The starting design is a 67-residue minibinder that lays its first strand along a strand of its target, a nucleotidyl transferase from Marinilabiliales, and rests its third helix against a neighboring target helix.

Target sequence: MNAMVFAAGLGTRLRPITNHIPKALVTVNKIPMLEYALKKLEHAGISKTVVNIHHHHEQIIDFLNNYSSTKMEILISDEKEKLLDTGGGLFHARKLFDPDTPILLYNVDILTTANLTPFIHFHQEFKPLVSMMVKKRATSRYLLFDNNMVLSGWENINTGEKITIRPALMTTPYGFQGIHIVSPEIFNFSKPDEAFSIIKLYLELGSKHIIKGYETKEDIWYDIGTPQRLEQTRNIITKLSSQELKNLF

Starting binder sequence: MLVVVFRFGDHEELLRIPNDISVEEFRAQARRIAASRAFREASSSDKAHVRRQMDHLLRSIERRAAQ

Computed backbone of the complex, before any changes:
Amino acid sequence: MNAMVFAAGLGTRLRPITNHIPKALVTVNKIPMLEYALKKLEHAGISKTVVNIHHHHEQIIDFLNNYSSTKMEILISDEKEKLLDTGGGLFHARKLFDPDTPILLYNVDILTTANLTPFIHFHQEFKPLVSMMVKKRATSRYLLFDNNMVLSGWENINTGEKITIRPALMTTPYGFQGIHIVSPEIFNFSKPDEAFSIIKLYLELGSKHIIKGYETKEDIWYDIGTPQRLEQTRNIITKLSSQELKNLF
Amino acid sequence: MLVVVFRFGDHEELLRIPNDISVEEFRAQARRIAASRAFREASSSDKAHVRRQMDHLLRSIERRAAQ
């Protein structure tokens, strides 16, 4: 299985912190977010990881040039001056992946103790078009899953927007965790040279294709999407057990 | 192994950077890409971008070698 880390984000909501450093290199416990992601992927046995960058993120290249890995090849997908979003970034990098291989997608701005190995096995067992790691958590945007954990809708509780993609008697709302696996068939739905959210593509495809949720319950999960969230994450990490700290990798 | 992907037009060139790459080996790969027909026919914007990244990588490799 290959992976992709989404590291091209400008981190505008983290200003002034991100005025001079990319979001991917913001630290928690003195370790860059990108390092947490790469080590977790390596621990899961990933042999090839693509890291996308925006053209002014030379610091990410410098970091990766000094990052030592004996088991994982790291490829840089340069998106130049374009902001392709997650879906555009994945499709832009498609030729860098091994053919006919699922791809684990990892948002760089999350920190988690979740184990990737059982999630990988889940995708291999059920072979949906997409597997999404989800958690019951408070958020503004919810993925709606049916009783078989098939993606059936989406809602934004701040705006009232709701999308139904499959009929279901009942749905359960979940927060996305920023970790998902796409099957290689995702590339049959060509969107070259276009910026788009990968979640938007899932909502378009989910009426005709199976997209499954994988619920986690006992893991910790944080994001550094705002300065407040970053500070909360930095504070919480000081309270973790030795085993919980180890599981962040 | 780090692999830097340079894109210009519809072409991709891969630059492989093992941990022990020498400055001379890096320069040889960079010259091969710069001499290619695909690069010479690339837009001025693409050429400038690729040269900026190569220069940054060279400095990064030089710093690593000095440690």

The structures here are models, so every effect on binding is a prediction rather than a measurement.

Binder M1, V3 and V5 pair through backbone hydrogen bonds with target I74 and I76, while binder R7 reaches target S77 and H92. Along the helix, binder H49 and Q53 hydrogen-bond to target D78, and binder S60, R63 and R64 engage the patch formed by target D62 and N65. Each mutant is built on and compared with the reference, the best design so far.

The first mutant combines L to V at position 2 with S to N at position 60, and its predicted affinity is far lower. In the reference, binder L2 nestles among target L64, N65, I74 and I76, and binder S60 hydrogen-bonds to target D62 and N65. The mutant cannot be placed reliably, and either substitution could be responsible.

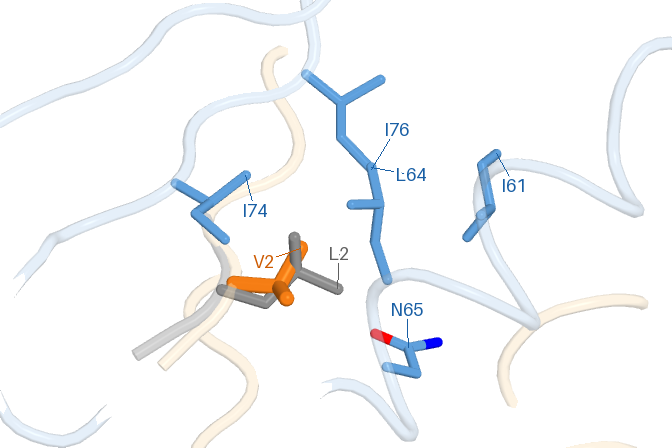
L to V at position 2, with the old side chain gray, the new one orange, and target I61, L64, N65, I74 and I76 blue. Each close-up shows one of several predicted models, with close polar atoms joined by dashes; the text follows the consensus of the predictions, so the two can differ.

Q to K at position 53 with H to L at position 56 ranks about level with the reference. Binder K53 replaces a hydrogen bond to target D78 with a salt bridge. Binder L56 still lies against target E58 and I61 but lacks histidine's bond to the E58 backbone. Gains and losses may cancel, and neither substitution is kept.

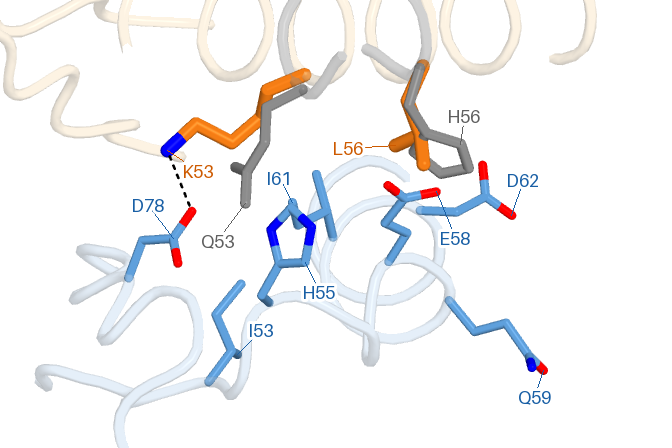
Q to K at position 53 and H to L at position 56, near target E58, I61 and D78.

Q to Y at position 53 with S to Y at position 60 gives a large predicted loss. The original side chains hydrogen-bond to target D78, D62 and N65. Two bulky rings may not fit this polar face, but there is no dependable model of the complex to check.

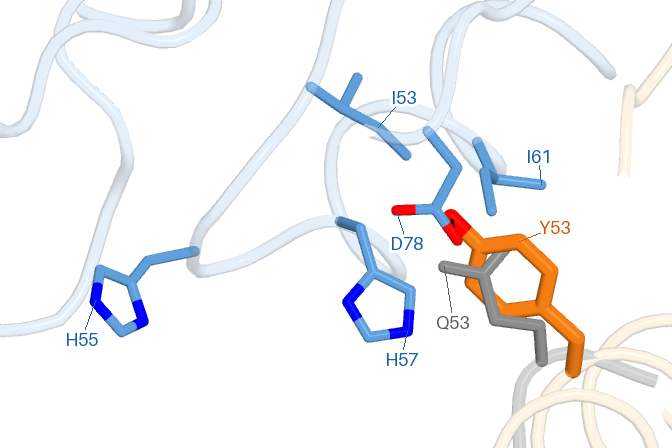
Q to Y at position 53, near target H55, I61 and D78.

V to F at position 5 is predicted to diminish binding. Both side chains touch target L96, and phenylalanine adds a backbone bond to target D78. However, binder M1 loses its pairing with target I74, and binder R7 its bond to target S77, suggesting that the ring displaces the strand.

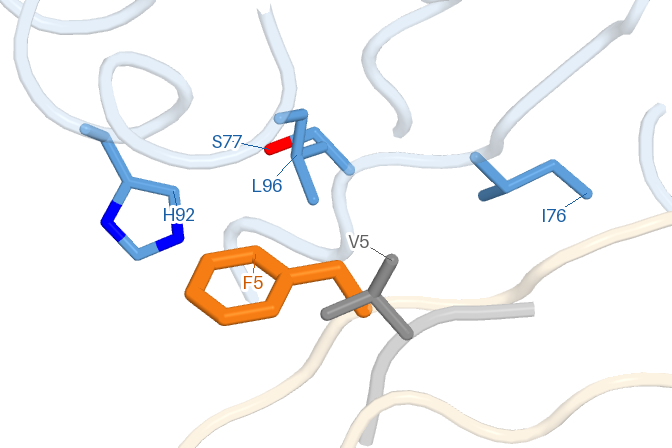
V to F at position 5, among target I76, S77, H92 and L96.

H to D at position 49 ranks lower. Histidine sits against target H55, D78 and K80 and hydrogen-bonds to D78, whereas aspartate holds no lasting contact. The salt bridge from binder D46 to target K80 also disappears. A shorter, negative side chain is probably a poor partner for the acidic target D78.

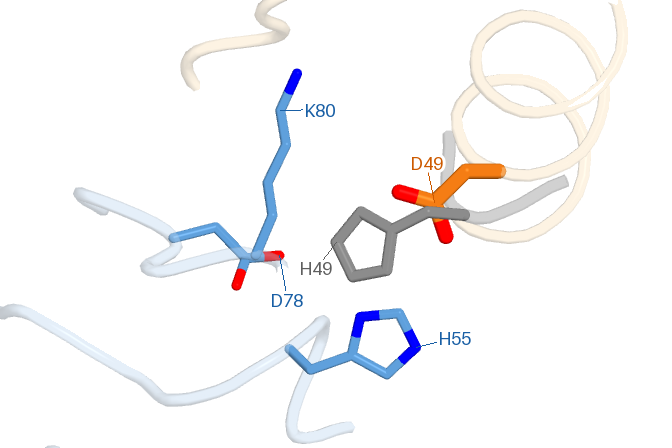
H to D at position 49, beside target H55, D78 and K80.

V to I at position 4 with L to M at position 57 brings a predicted gain. Binder I4, like the valine, only grazes target I76, while position 57 shifts its packing from target I61 to N65. Binder M1 gains a backbone bond to target M72 as binder V5 loses one to target I76. The new hydrophobic shapes may seat strand and helix better, though their contributions cannot be separated. Both enter the reference.

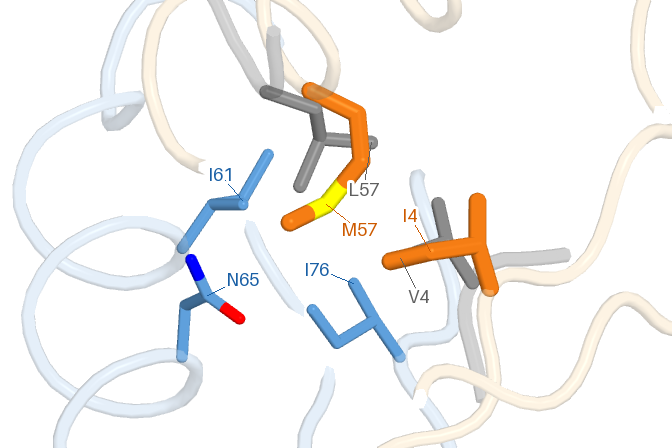
V to I at position 4 and L to M at position 57, with target I61, N65 and I76.

With I to Q at position 61 of the binder, predicted affinity is much lower. Isoleucine makes only glancing contact with target N65, and glutamine adds a hydrogen bond to it, yet binder M1 loses its bond to target M72. The isoleucine may support the binder's own hydrophobic packing, a role that an extra polar contact cannot replace.

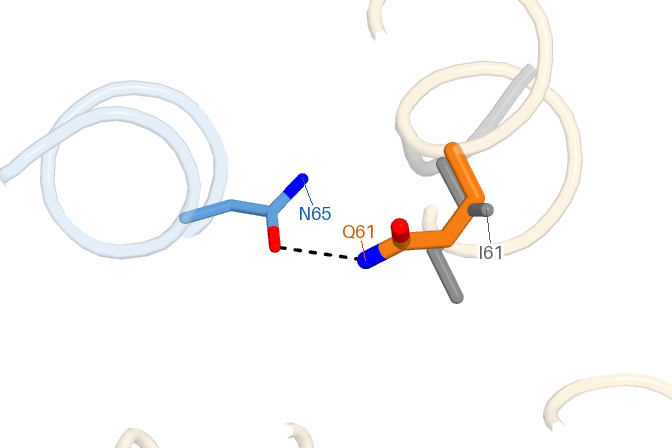
I to Q at binder position 61, next to target N65.

The mutant with E to Y at position 12 and R to K at position 52 is far inferior by the score. In the reference, binder E12 leans on target K95, while binder R52 touches target H55 and forms a salt bridge with target E58. Disturbed charge pairing is plausible, but the mutant's placement is too uncertain to tell.

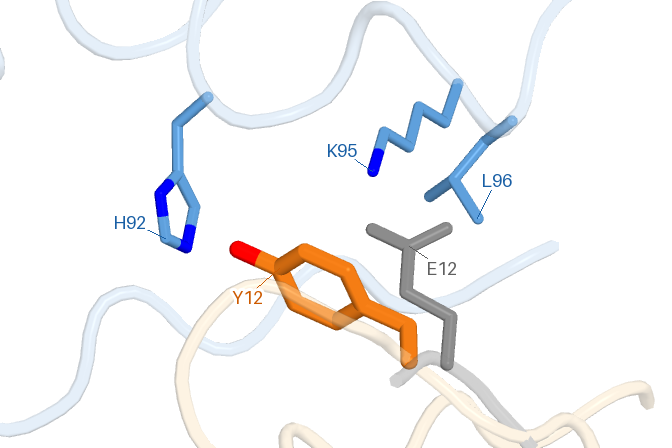
E to Y at position 12, laid onto the earlier design's pose, near target H92, K95 and L96.

V to I at position 3 gives a predicted loss. Either residue rests on target E73 and L75 and pairs with the backbone of target I74 and I76. The contacts do not explain the difference.

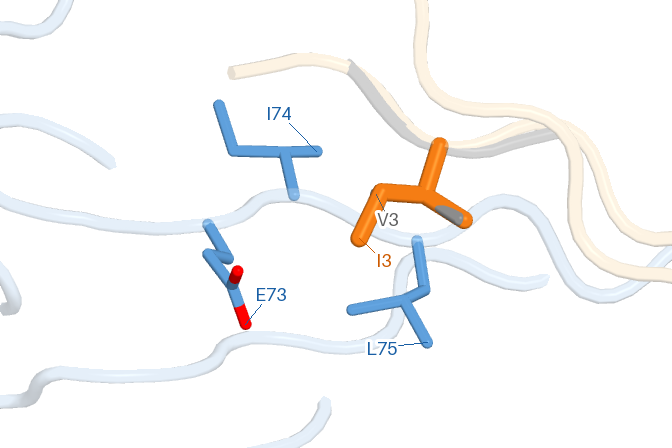
V to I at position 3, beside target E73, I74 and L75.

R to N at position 7 with R to Q at position 52 ranks far lower. Binder R7 hydrogen-bonds to target S77 and H92, whereas N7 makes only a backbone bond to target K80. Binder Q52 gives up the salt bridge to target E58 and the contact with target H55. Shorter, neutral side chains seem unable to replace the arginines, although either change could dominate.

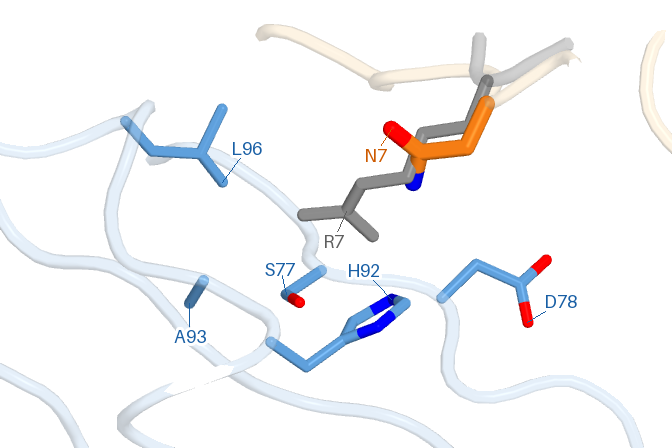
R to N at position 7, near target S77, D78 and H92.

Together, I to T at position 61 and R to K at position 64 are predicted to diminish binding. Binder T61 remains at the fringe of target N65. Binder K64 keeps arginine's bond to that residue's backbone but not the one to its side chain, and binder M1 lets go of target M72. This pair alone cannot show which substitution is costly.

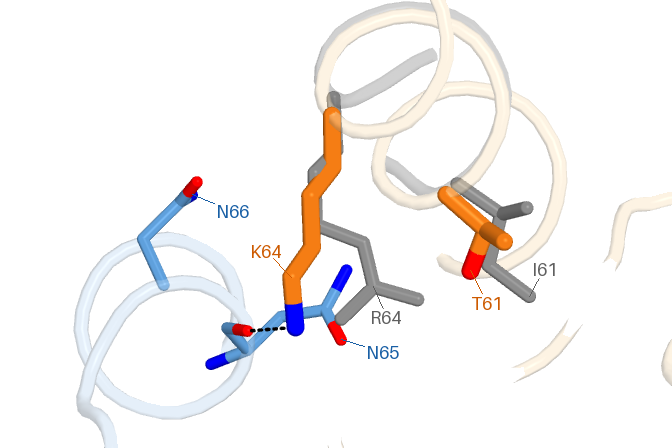
I to T at position 61 and R to K at position 64, by target N65 and N66.

L to Y at position 2 with Q to V at position 53 lowers predicted affinity. Binder Y2 keeps leucine's neighbors and adds a hydrogen bond to target N65, while position 53 trades a faint contact with target D78 for one with target I61. Binder M1 loses its backbone bonds to target M72 and I74, so the larger ring may lift the end of the strand, though the valine could also contribute.

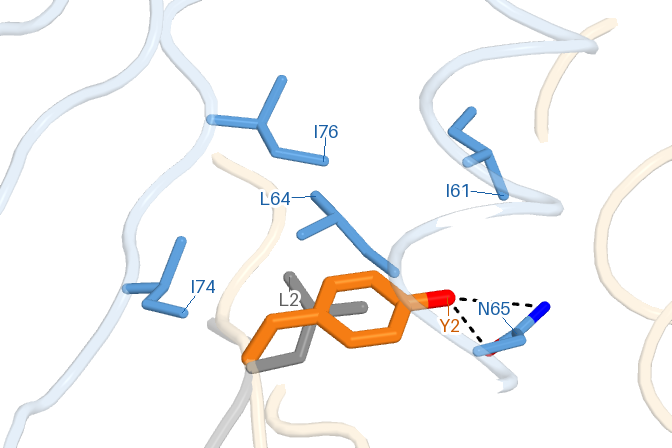
L to Y at position 2, among target L64, N65, I74 and I76.

R to K at position 64 on its own is superior by the score and joins the reference. Lysine again retains only the bond to the backbone of target N65, and binder H56 loses a bond to target D62, so the contacts leave the predicted gain unexplained. The comparison does point to threonine as the liability in the earlier pair with this lysine, consistent with a hydrophobic role for binder I61.

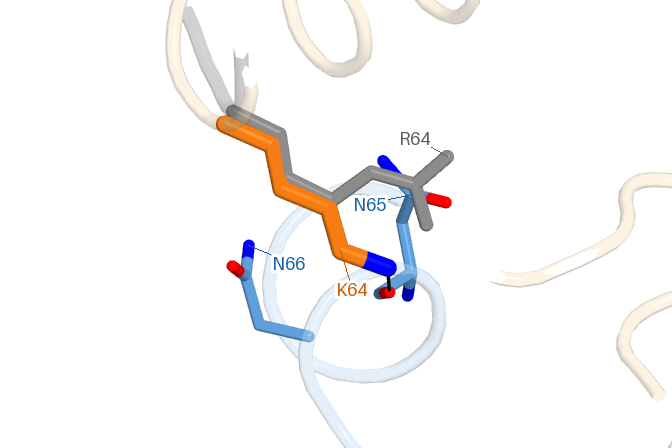
R to K at position 64, by target N65 and N66.

R to P at position 37 leaves predicted affinity essentially unchanged and is not kept. The site lies in the binder's second helix, where neither residue holds a persistent contact with the target. Proline often disrupts helices, but no cost is apparent here.

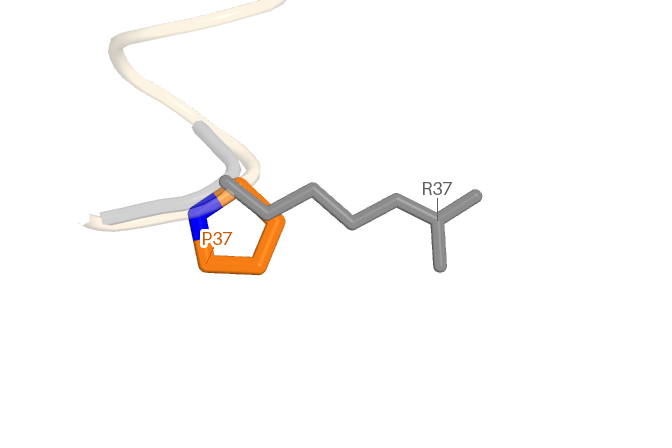
R to P at position 37, with no target residue close enough to draw.

R to E at position 7 produces a predicted loss. Glutamate still hydrogen-bonds to target H92, and its backbone bonds to target K80, but it lacks arginine's packing against H92 and its bonds to target S77 and the backbones of D78 and H92. A carboxylate cannot donate hydrogen bonds to backbone carbonyls, which probably accounts for some of the cost.

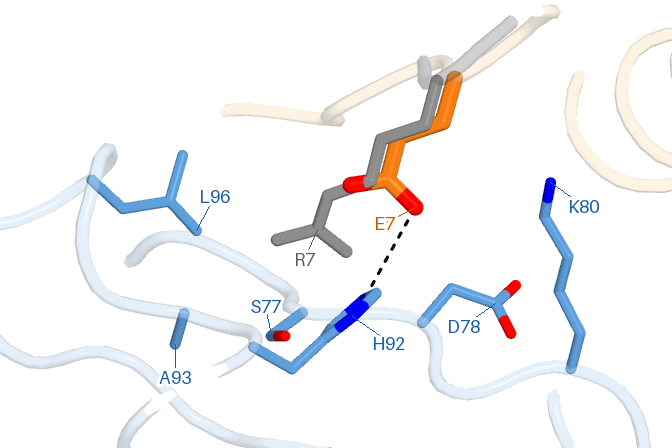
R to E at position 7, near target S77, D78, K80 and H92.

Combining V to I at position 3 with R to E at position 7 ranks lower, as each does alone. Binder I3 reproduces valine's contacts, while binder E7 only brushes target K80 and H92, leaving arginine's hydrogen bonds unreplaced.

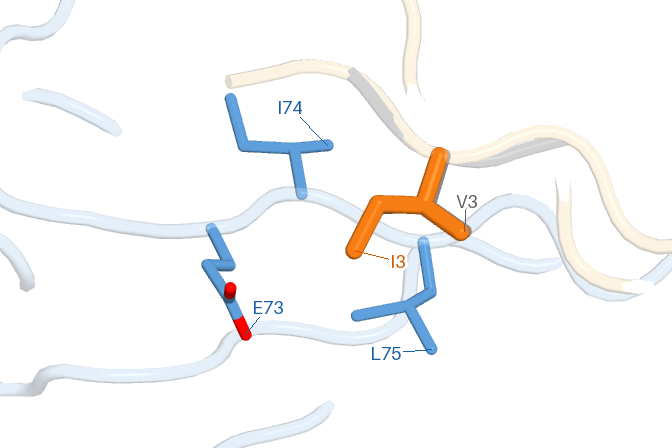
V to I at position 3, with target E73, I74 and L75.

The best design overall carries V to I at position 4, L to M at position 57 and R to K at position 64. It ranks far higher than the start, and its interface is modeled with confidence.

Final binder sequence: MLVIVFRFGDHEELLRIPNDISVEEFRAQARRIAASRAFREASSSDKAHVRRQMDHMLRSIERKAAQ

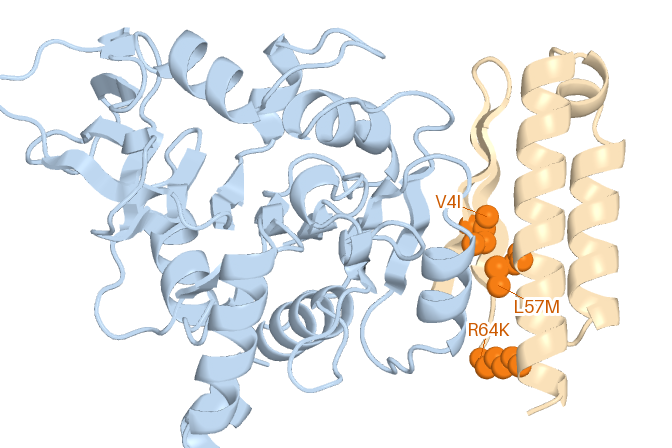
The whole final complex, with the target pale blue, the binder pale orange, and binder I4, M57 and K64 as orange spheres.

Against this target, the predictions favor a first strand that pairs with the backbone of target M72, I74 and I76 and carries modest aliphatic side chains: binder L2, V3, I4 and V5. Position 7 appears to need a long hydrogen-bond donor such as arginine to reach target S77 and H92. On the helix, they favor keeping binder H49 against target D78, R52 near target H55, and the small, polar S60 by target D62 and N65, although positions 52 and 60 change only alongside other substitutions. Around target N65, they favor binder M57 (tested only together with I4), a hydrophobic residue at position 61 and lysine at 64. They argue against extra bulk at binder positions 3 and 5, acidic side chains at 7 and 49, and polar ones at 61.